A binder for this thioesterase domain-containing protein from Rhodospirillales has to satisfy several kinds of chemistry at once. The site combines nonpolar helical surface, an exposed strand and a loop rich in glycine and proline, with acidic and basic side chains scattered among them. Covering the nonpolar parts also displaces water from polar groups, which then need new partners. Every structure and binding effect described here is computed, and none is measured.

The target sequence is MAHPTDWTLEHVRRHIEEGLPLVPLFNLEVVEASPERGLLRLNEGAPVRRPGGSVAGPVQFALADVATYALILAVKRDPAAVTVDMAINFLRPAMTLPLLAEATTLRAGRRLFTADVRISEEASGKLVAQATTTYALSDWAGQ

The starting design, a minibinder of 82 residues, is SEFEERVERMSDEESFLLMFEFIDEMQEADDDESREEAREKFNLVLRFSNDPTRGGNNPEALAAMREYFVRSHEAFERRQRQ

A model of the two together, with the target as the first chain:
Amino acid sequence: MAHPTDWTLEHVRRHIEEGLPLVPLFNLEVVEASPERGLLRLNEGAPVRRPGGSVAGPVQFALADVATYALILAVKRDPAAVTVDMAINFLRPAMTLPLLAEATTLRAGRRLFTADVRISEEASGKLVAQATTTYALSDWAGQ
Amino acid sequence: SEFEERVERMSDEESFLLMFEFIDEMQEADDDESREEAREKFNLVLRFSNDPTRGGNNPEALAAMREYFVRSHEAFERRQRQ
Repeated sequence: MAHPTDWTLEHVRRHIEEGLPLVPLFNLEVVEASPERGLLRLNEGAPVRRPGGSVAGPVQFALADVATYALILAVKRDPAAVTVDMAINFLRPAMTLPLLAEATTLRAGRRLFTADVRISEEASGKLVAQATTTYALSDWAGQ
Repeated sequence: SEFEERVERMSDEESFLLMFEFIDEMQEADDDESREEAREKFNLVLRFSNDPTRGGNNPEALAAMREYFVRSHEAFERRQRQ
């Protein structure tokens, strides 16, 4: 019944780490969850590379998706929101770790939330992928 | 369509692996039409499936996802040792 009235970074981290099994599988870290952005880091140490050494596209998908979800928790307080669309563009091979994924709001509507996600290599700053993500918001988030 | 009907009947395991295949196809596509087709199929599967990041509600699907990524990464490690 009661909503969390205060989605701090620690609440977001806990929710994501306990509820999203790909987060521990890929060793994803929630760095920031605020109205300004959702920021995640993909650290070294998890099975994320393709045979040629680049970070696999599905791992970058997961990174973008979770970064958007962290942003939505901060902006809409809607843990039941679900991804319904992602347009991801792979711009460069992602050869080094960590990667950073920065999600920012494009449109925060009543039923749909659209974000821009930029994935870069942390050390070099090179942009390796961009995604436009769309989530369907749940009915109870509008309370 | 026949593809949509197949997707609606798939298990979580099948759905997640198929989404990963379409993402790989998007990454490897050499023209816009092929990339867009793969994107559309990926998003169709995504909308009918449980979110793969929440695959922990289905232990068999999570195990399949883990095996997929571990196998790929082990191939990378083998190449490094040569």

The binder's second helix lies against target Pro58, Phe61 and Phe90, and its third follows the target strand around Asp85. A binder loop then passes over target Asp65, and the fourth helix runs from target Pro21 to the loop around target Arg49. All substitutions are in the binder. Each variant is built on and compared with the baseline, meaning the best design so far.

The complex between the target and the p.Ile23Gln, p.Arg47Ile variant is predicted to be far weaker than the starting complex. In the baseline, binder Ile23 nestles among target Gly57, Pro58, Phe61 and Phe90, while binder Arg47 touches target Val84 and forms a salt bridge with Asp85. The variant cannot be placed reliably, so its contacts are unknown. Putting an amide in a nonpolar patch and removing a charge pair are both plausible costs.

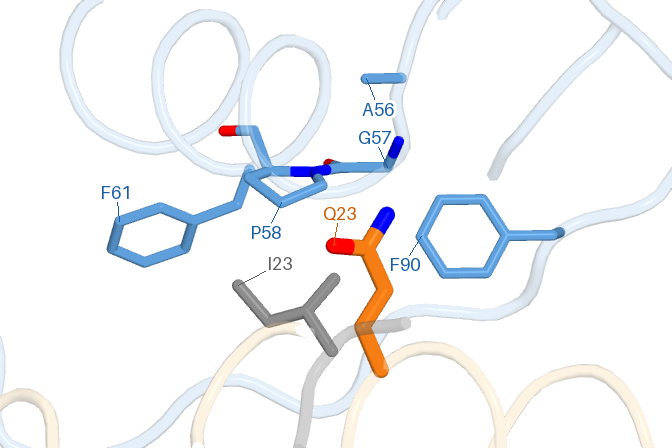
Substitution p.Ile23Gln, overlaid on the earlier pose near target Gly57, Pro58, Phe61 and Phe90, with the old side chain gray, the new one orange and target residues blue. Only one of the repeated predictions is pictured each time, with dashes for its possible hydrogen bonds; the text counts only contacts that most of the models share.

When p.Arg54Lys and p.Ser72Phe are modeled, the complex is greatly destabilized. Binder Arg54 rests against target Leu20 and Tyr69 and hydrogen bonds to the Ala81 backbone, whereas lysine finds no lasting partner. Binder Phe72 trades serine's hydrogen bond to the target Arg49 backbone for contact with Arg50. Binder Pro52 and Thr53 also lose contacts. Lysine keeps the positive charge, so arginine's reach and flat guanidinium group may be what the loop is missing.

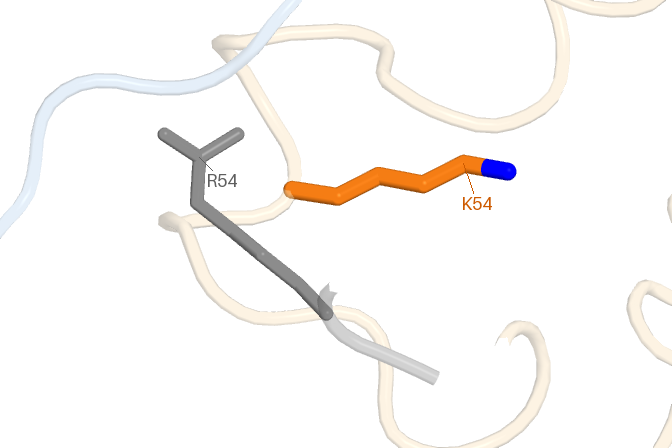
Substitution p.Arg54Lys, with the old binder overlaid on the new pose and no target residue near enough to draw.

Here is how p.Ala75Met with p.Phe76Ala fares: it is predicted to bind worse. Binder Met75 touches target Pro51, just as alanine does. The ring of binder Phe76, however, spreads across target Arg49, Pro51 and Gly53, and Ala76 reaches only Arg49. Proline and glycine offer good surfaces for an aromatic ring, so the lost coverage is the likelier cause. The starting design remains the baseline.

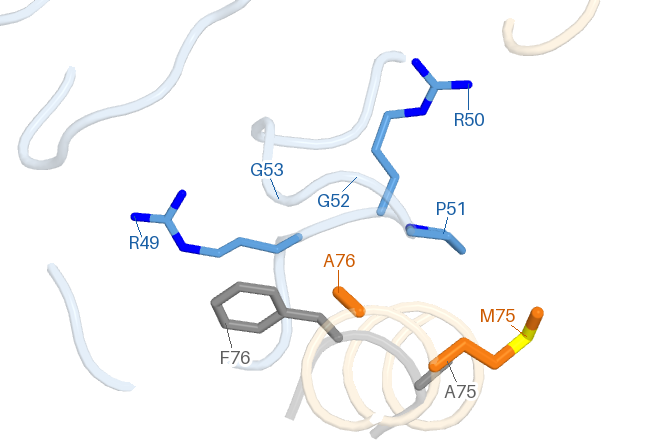
Substitutions p.Phe76Ala and p.Ala75Met beside the target loop from Arg49 to Gly53.

The predicted effect on affinity of p.Asp51Ser with p.Phe76Trp is beneficial. Binder Asp51 sits close to target Asp65, one negative charge beside another, and serine replaces that arrangement with a hydrogen bond. Binder Trp76 covers the same target residues as phenylalanine, with a broader ring. Relieved repulsion and better coverage could both contribute, apparently outweighing the hydrogen bonds that binder Arg39 loses to target Ile88 and Asn89. Both substitutions enter the baseline.

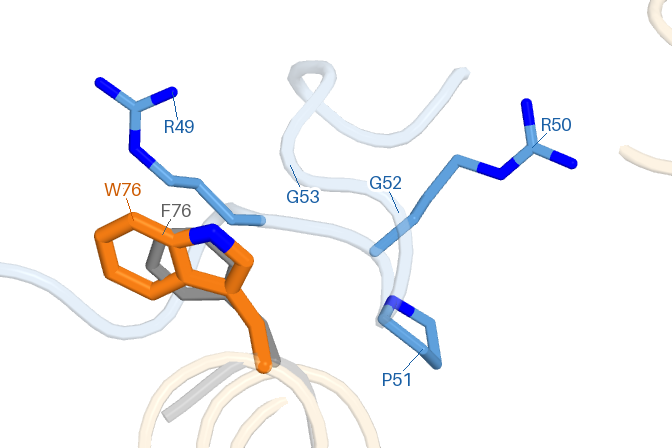
Substitution p.Phe76Trp beside target Arg49, Pro51 and Gly53.

With p.Asn58Asp and p.Phe69Ile, the complex is expected to hold more tightly than the new baseline. Binder position 58 has no persistent target contact in either form. Binder Ile69 keeps phenylalanine's contacts with target Phe26, Pro58 and Val59 and adds Val48, which suggests that a branched aliphatic group suits this nonpolar recess. Nearby, binder Gln27 exchanges its hydrogen bond to target Arg50 for simple packing. The credit cannot be divided between the substitutions, and both are carried forward.

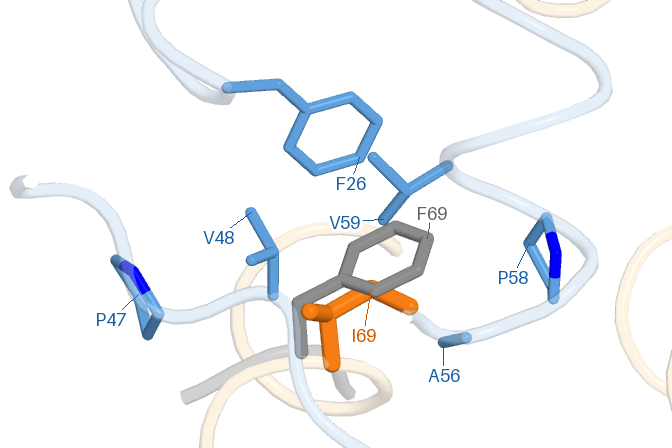
Substitution p.Phe69Ile among target Phe26, Val48, Pro58 and Val59.

Modeling p.Ala63Glu with p.His73Gln destabilizes the complex severely. Binder position 63 stays clear of the target. Binder Gln73 reproduces histidine's contacts, lying against target Pro47 and Arg49 and hydrogen bonding to the backbone of Val48 and Arg49. There are small rearrangements elsewhere, including the loss of a hydrogen bond from binder Arg54 to the target Pro79 backbone, but the contacts do not explain so large a drop.

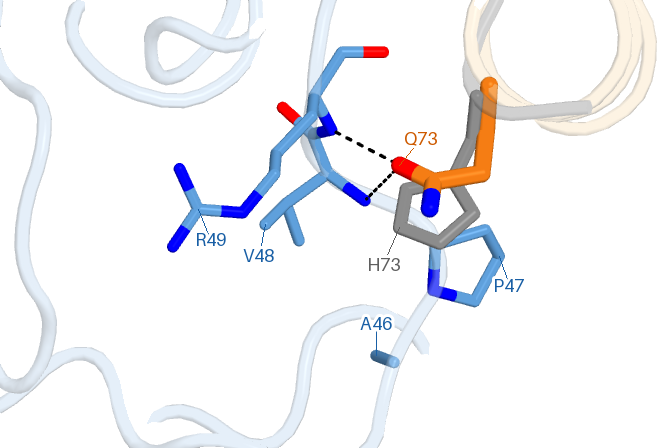
Substitution p.His73Gln beside target Pro47, Val48 and Arg49.

As for the p.Gln80Asp, p.Arg81Gly variant, it is predicted to bind about as well as the baseline. Both positions lie at the end of the binder's last helix, and neither engages the target steadily before or after. Binder Trp76 picks up contacts with target Arg50 and Gly52 without evident benefit. The baseline is kept.

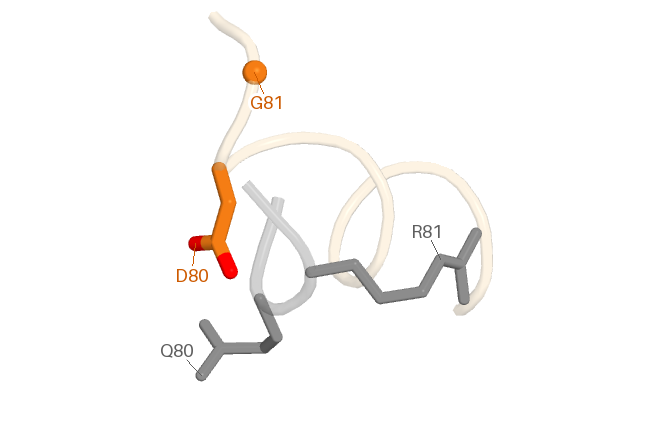
Substitutions p.Gln80Asp and p.Arg81Gly, with the old binder overlaid on the new pose and no target residue within drawing range.

For p.Phe20Met with p.Gln27Arg, the expected effect on affinity is strongly detrimental. Binder Met20 still touches target Pro58. Binder Gln27 lies against target Arg50 and Phe90 and hydrogen bonds to the Gly57 backbone. Arginine bonds to the Val55 backbone instead, leaves Phe90 and brings its positive charge close to that of Arg50. Repulsion is a reasonable suspect, although losing the ring at binder position 20 may also matter.

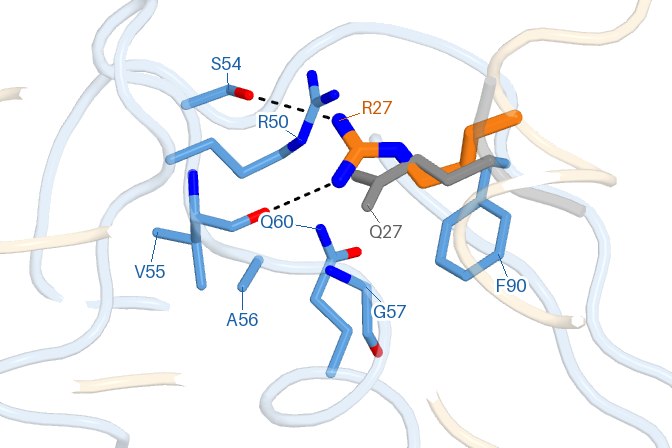
Substitution p.Gln27Arg near target Arg50, Val55, Gly57 and Phe90.

The target and the p.Ser72Glu, p.Gln80Asp variant form a complex computed to be about as tight as the baseline. Binder Glu72 gives up serine's hydrogen bond to the target Arg49 backbone and only grazes the loop, forming no salt bridge with its arginines. Binder Asp80 this time hydrogen bonds to the target Gly52 backbone. Either the changes offset each other or neither bond counts for much. Neither substitution is retained.

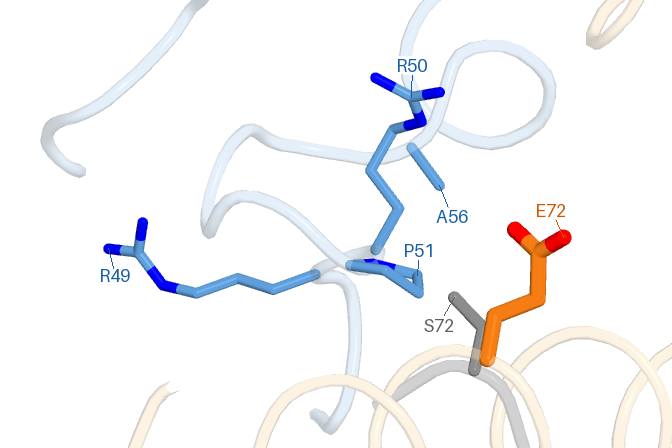
Substitution p.Ser72Glu near target Arg49, Arg50 and Pro51.

When p.Phe20Trp and p.Met65Leu are modeled, the complex loses a great deal of stability. Binder Trp20 keeps the contact with target Pro58 and extends to Phe26, while binder Leu65 meets target Leu22 as methionine does. Meanwhile binder Ile69 loses its hold on target Pro58 and Val59. The larger ring may be crowding its neighbor, a reminder that one side chain can gain contact at another's expense.

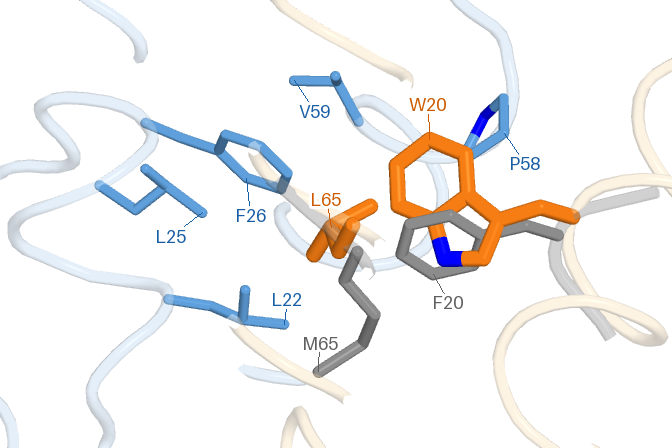
Substitutions p.Phe20Trp and p.Met65Leu near target Leu22, Phe26, Pro58 and Val59.

Now take p.Arg54Glu with p.Arg66Phe: this variant is predicted to bind much worse. In the baseline, binder Arg54 touches target Leu20 and Tyr69 and donates hydrogen bonds to the backbone of Pro79 and Ala81. A carboxylate cannot donate to backbone carbonyls, and Glu54 merely touches target Val82. Binder Phe66 keeps arginine's contact with target Leu25 and adds Phe26 and Pro47, yet that extra nonpolar contact does not rescue the pair.

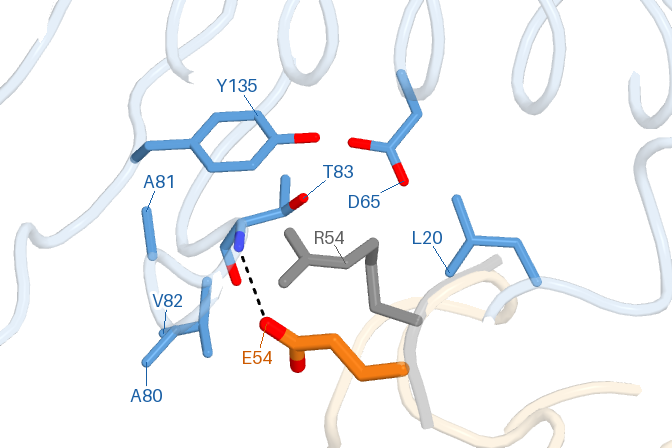
Substitution p.Arg54Glu near target Leu20, Ala81 and Val82.

The computed effect on affinity of p.Glu28Arg with p.Arg54Ala is detrimental. Binder Glu28 forms a salt bridge with target Arg50, which the substituted arginine only brushes. Binder Ala54 is too short to keep any of arginine's contacts. The decline is smaller than in the variants carrying Lys54 or Glu54, but their accompanying substitutions differ, so these replacements cannot be ranked. What they share is the loss of hydrogen bonding to the target backbone.

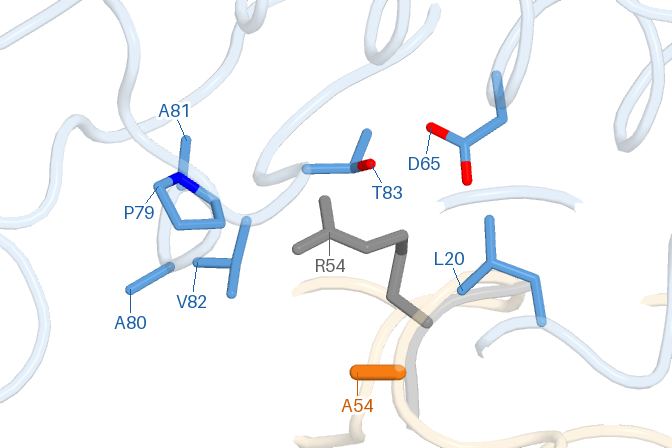
Substitution p.Arg54Ala near target Leu20, Pro79 and Ala81.

The complex of the target with the p.Arg47Tyr, p.His73Trp variant is predicted to be far looser than the baseline. No dependable binding geometry emerges. In the current baseline, binder Arg47 only skims target Val84 and Asp85, whereas binder His73 is closely engaged with the target backbone at Val48 and Arg49. Tryptophan may be too bulky for that arrangement, though the tyrosine cannot be ruled out.

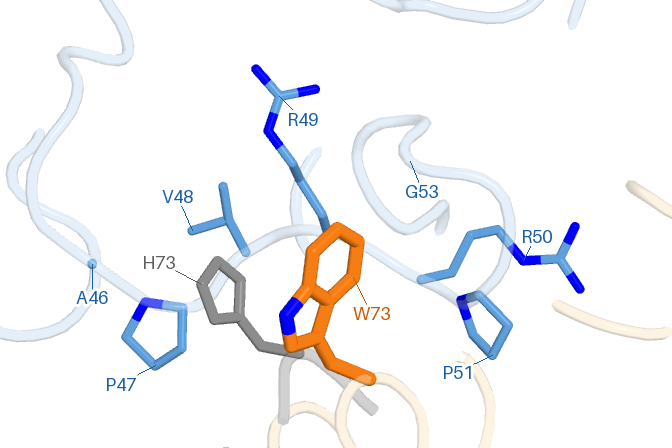
Substitution p.His73Trp beside target Pro47, Val48 and Arg49.

Introducing p.Phe20Asn and p.Trp76Ser greatly destabilizes the modeled complex. Again the binder's position is too uncertain for new contacts to be read. The variant removes the binder rings that cover target Pro58 and Pro51. Small polar side chains would leave both prolines more exposed, an inference consistent with the earlier decline in the variant carrying Ala76.

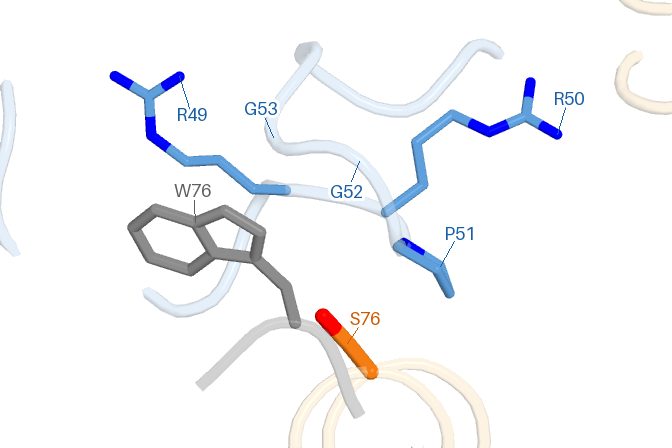
Substitution p.Trp76Ser beside target Arg49, Pro51 and Gly53.

Here is how p.Thr53Phe with p.Arg79Leu comes out: it is expected to bind far worse. Binder Thr53 fits against target Ala62, Asp65 and Val66 and hydrogen bonds to Asp65. Phenylalanine has no hydroxyl, and it settles against target Leu22, Phe61 and Ala62. Binder Leu79 still touches target Pro51 but cannot make arginine's hydrogen bond to its backbone. Each substitution removes a polar interaction, and nonpolar contact apparently fails to compensate.

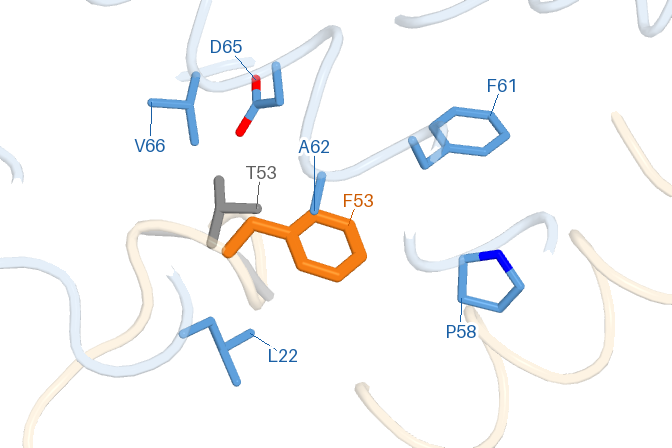
Substitution p.Thr53Phe among target Leu22, Phe61, Ala62, Asp65 and Val66.

From p.Met26Ile with p.Asn50Asp, little effect on affinity is expected. Binder Met26 touches target Ile88, and isoleucine touches Phe90 instead, exchanging one nonpolar contact for another. Binder Asn50 has only a glancing contact with target Val82, which aspartate drops. Both positions seem tolerant of these conservative changes, and the baseline stands.

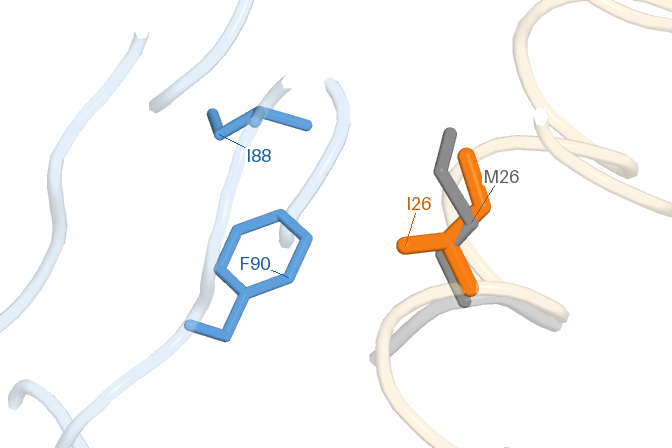
Substitution p.Met26Ile near target Ile88 and Phe90.

The complex between the target and the p.Leu46Phe, p.His73Asp variant is predicted to be much weaker than the baseline. Binder Leu46 lies along target Thr83, Val84 and Asp85, and phenylalanine loses Thr83. Binder Asp73 retains only the contact with target Pro47, forfeiting all of histidine's hydrogen bonds. Binder Met26, Arg39 and Asn43 also lose contacts along the target strand, so either substitution could be responsible.

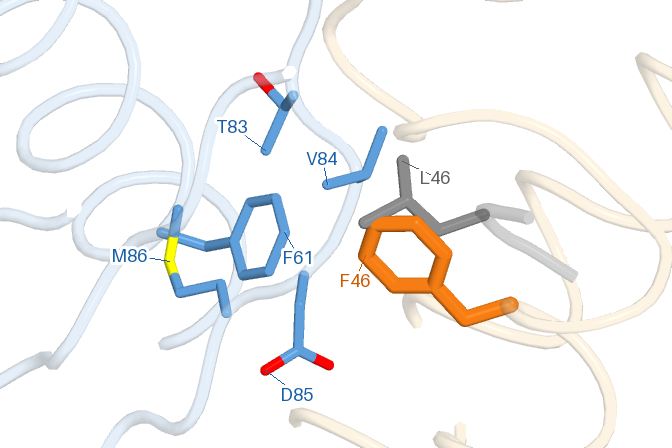
Substitution p.Leu46Phe beside target Thr83, Val84 and Asp85.

The best design overall carries p.Asp51Ser, p.Asn58Asp, p.Phe69Ile and p.Phe76Trp. It is predicted to bind far better than the starting design, and its interface is modeled with confidence.

Its sequence is SEFEERVERMSDEESFLLMFEFIDEMQEADDDESREEAREKFNLVLRFSNSPTRGGNDPEALAAMREYIVRSHEAWERRQRQ

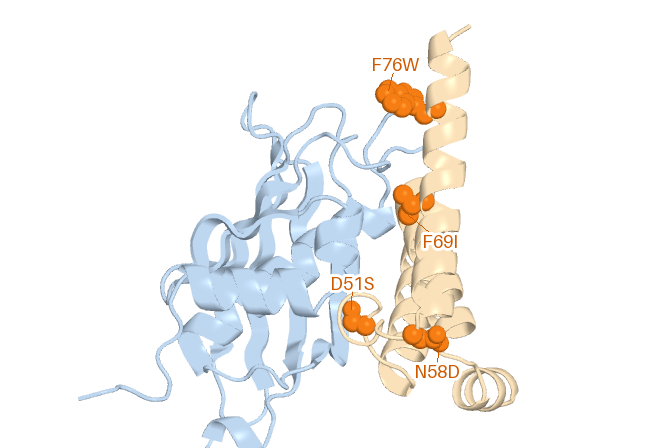
The whole final complex, with the target pale blue, the binder pale orange and side chains that differ from the start as orange spheres.

Since substitutions come in pairs, the preference at any one position remains an inference. On the target's nonpolar surface, the predictions favor hydrophobic groups of fitting size: binder Phe20 and Ile23 around target Pro58, Ile69 between target Phe26 and Val59, and Leu46 along the strand. Over target Pro51 and Gly53, they favor a broad aromatic ring such as binder Trp76.

Among the polar contacts, the predictions favor small hydroxyl side chains at binder positions 51 and 53, facing target Asp65. They favor binder Arg54 reaching the target backbone at Pro79 and Ala81, and binder His73 against the backbone at Val48 and Arg49. Beside target Arg50, they favor neutral Gln27 and acidic Glu28. Binder positions 26, 50, 80 and 81 appear more forgiving. The predictions argue against like charges near target Asp65 or Arg50, small or polar replacements for the hydrophobic anchors, and added bulk that displaces a neighbor or sacrifices a well-placed hydrogen bond.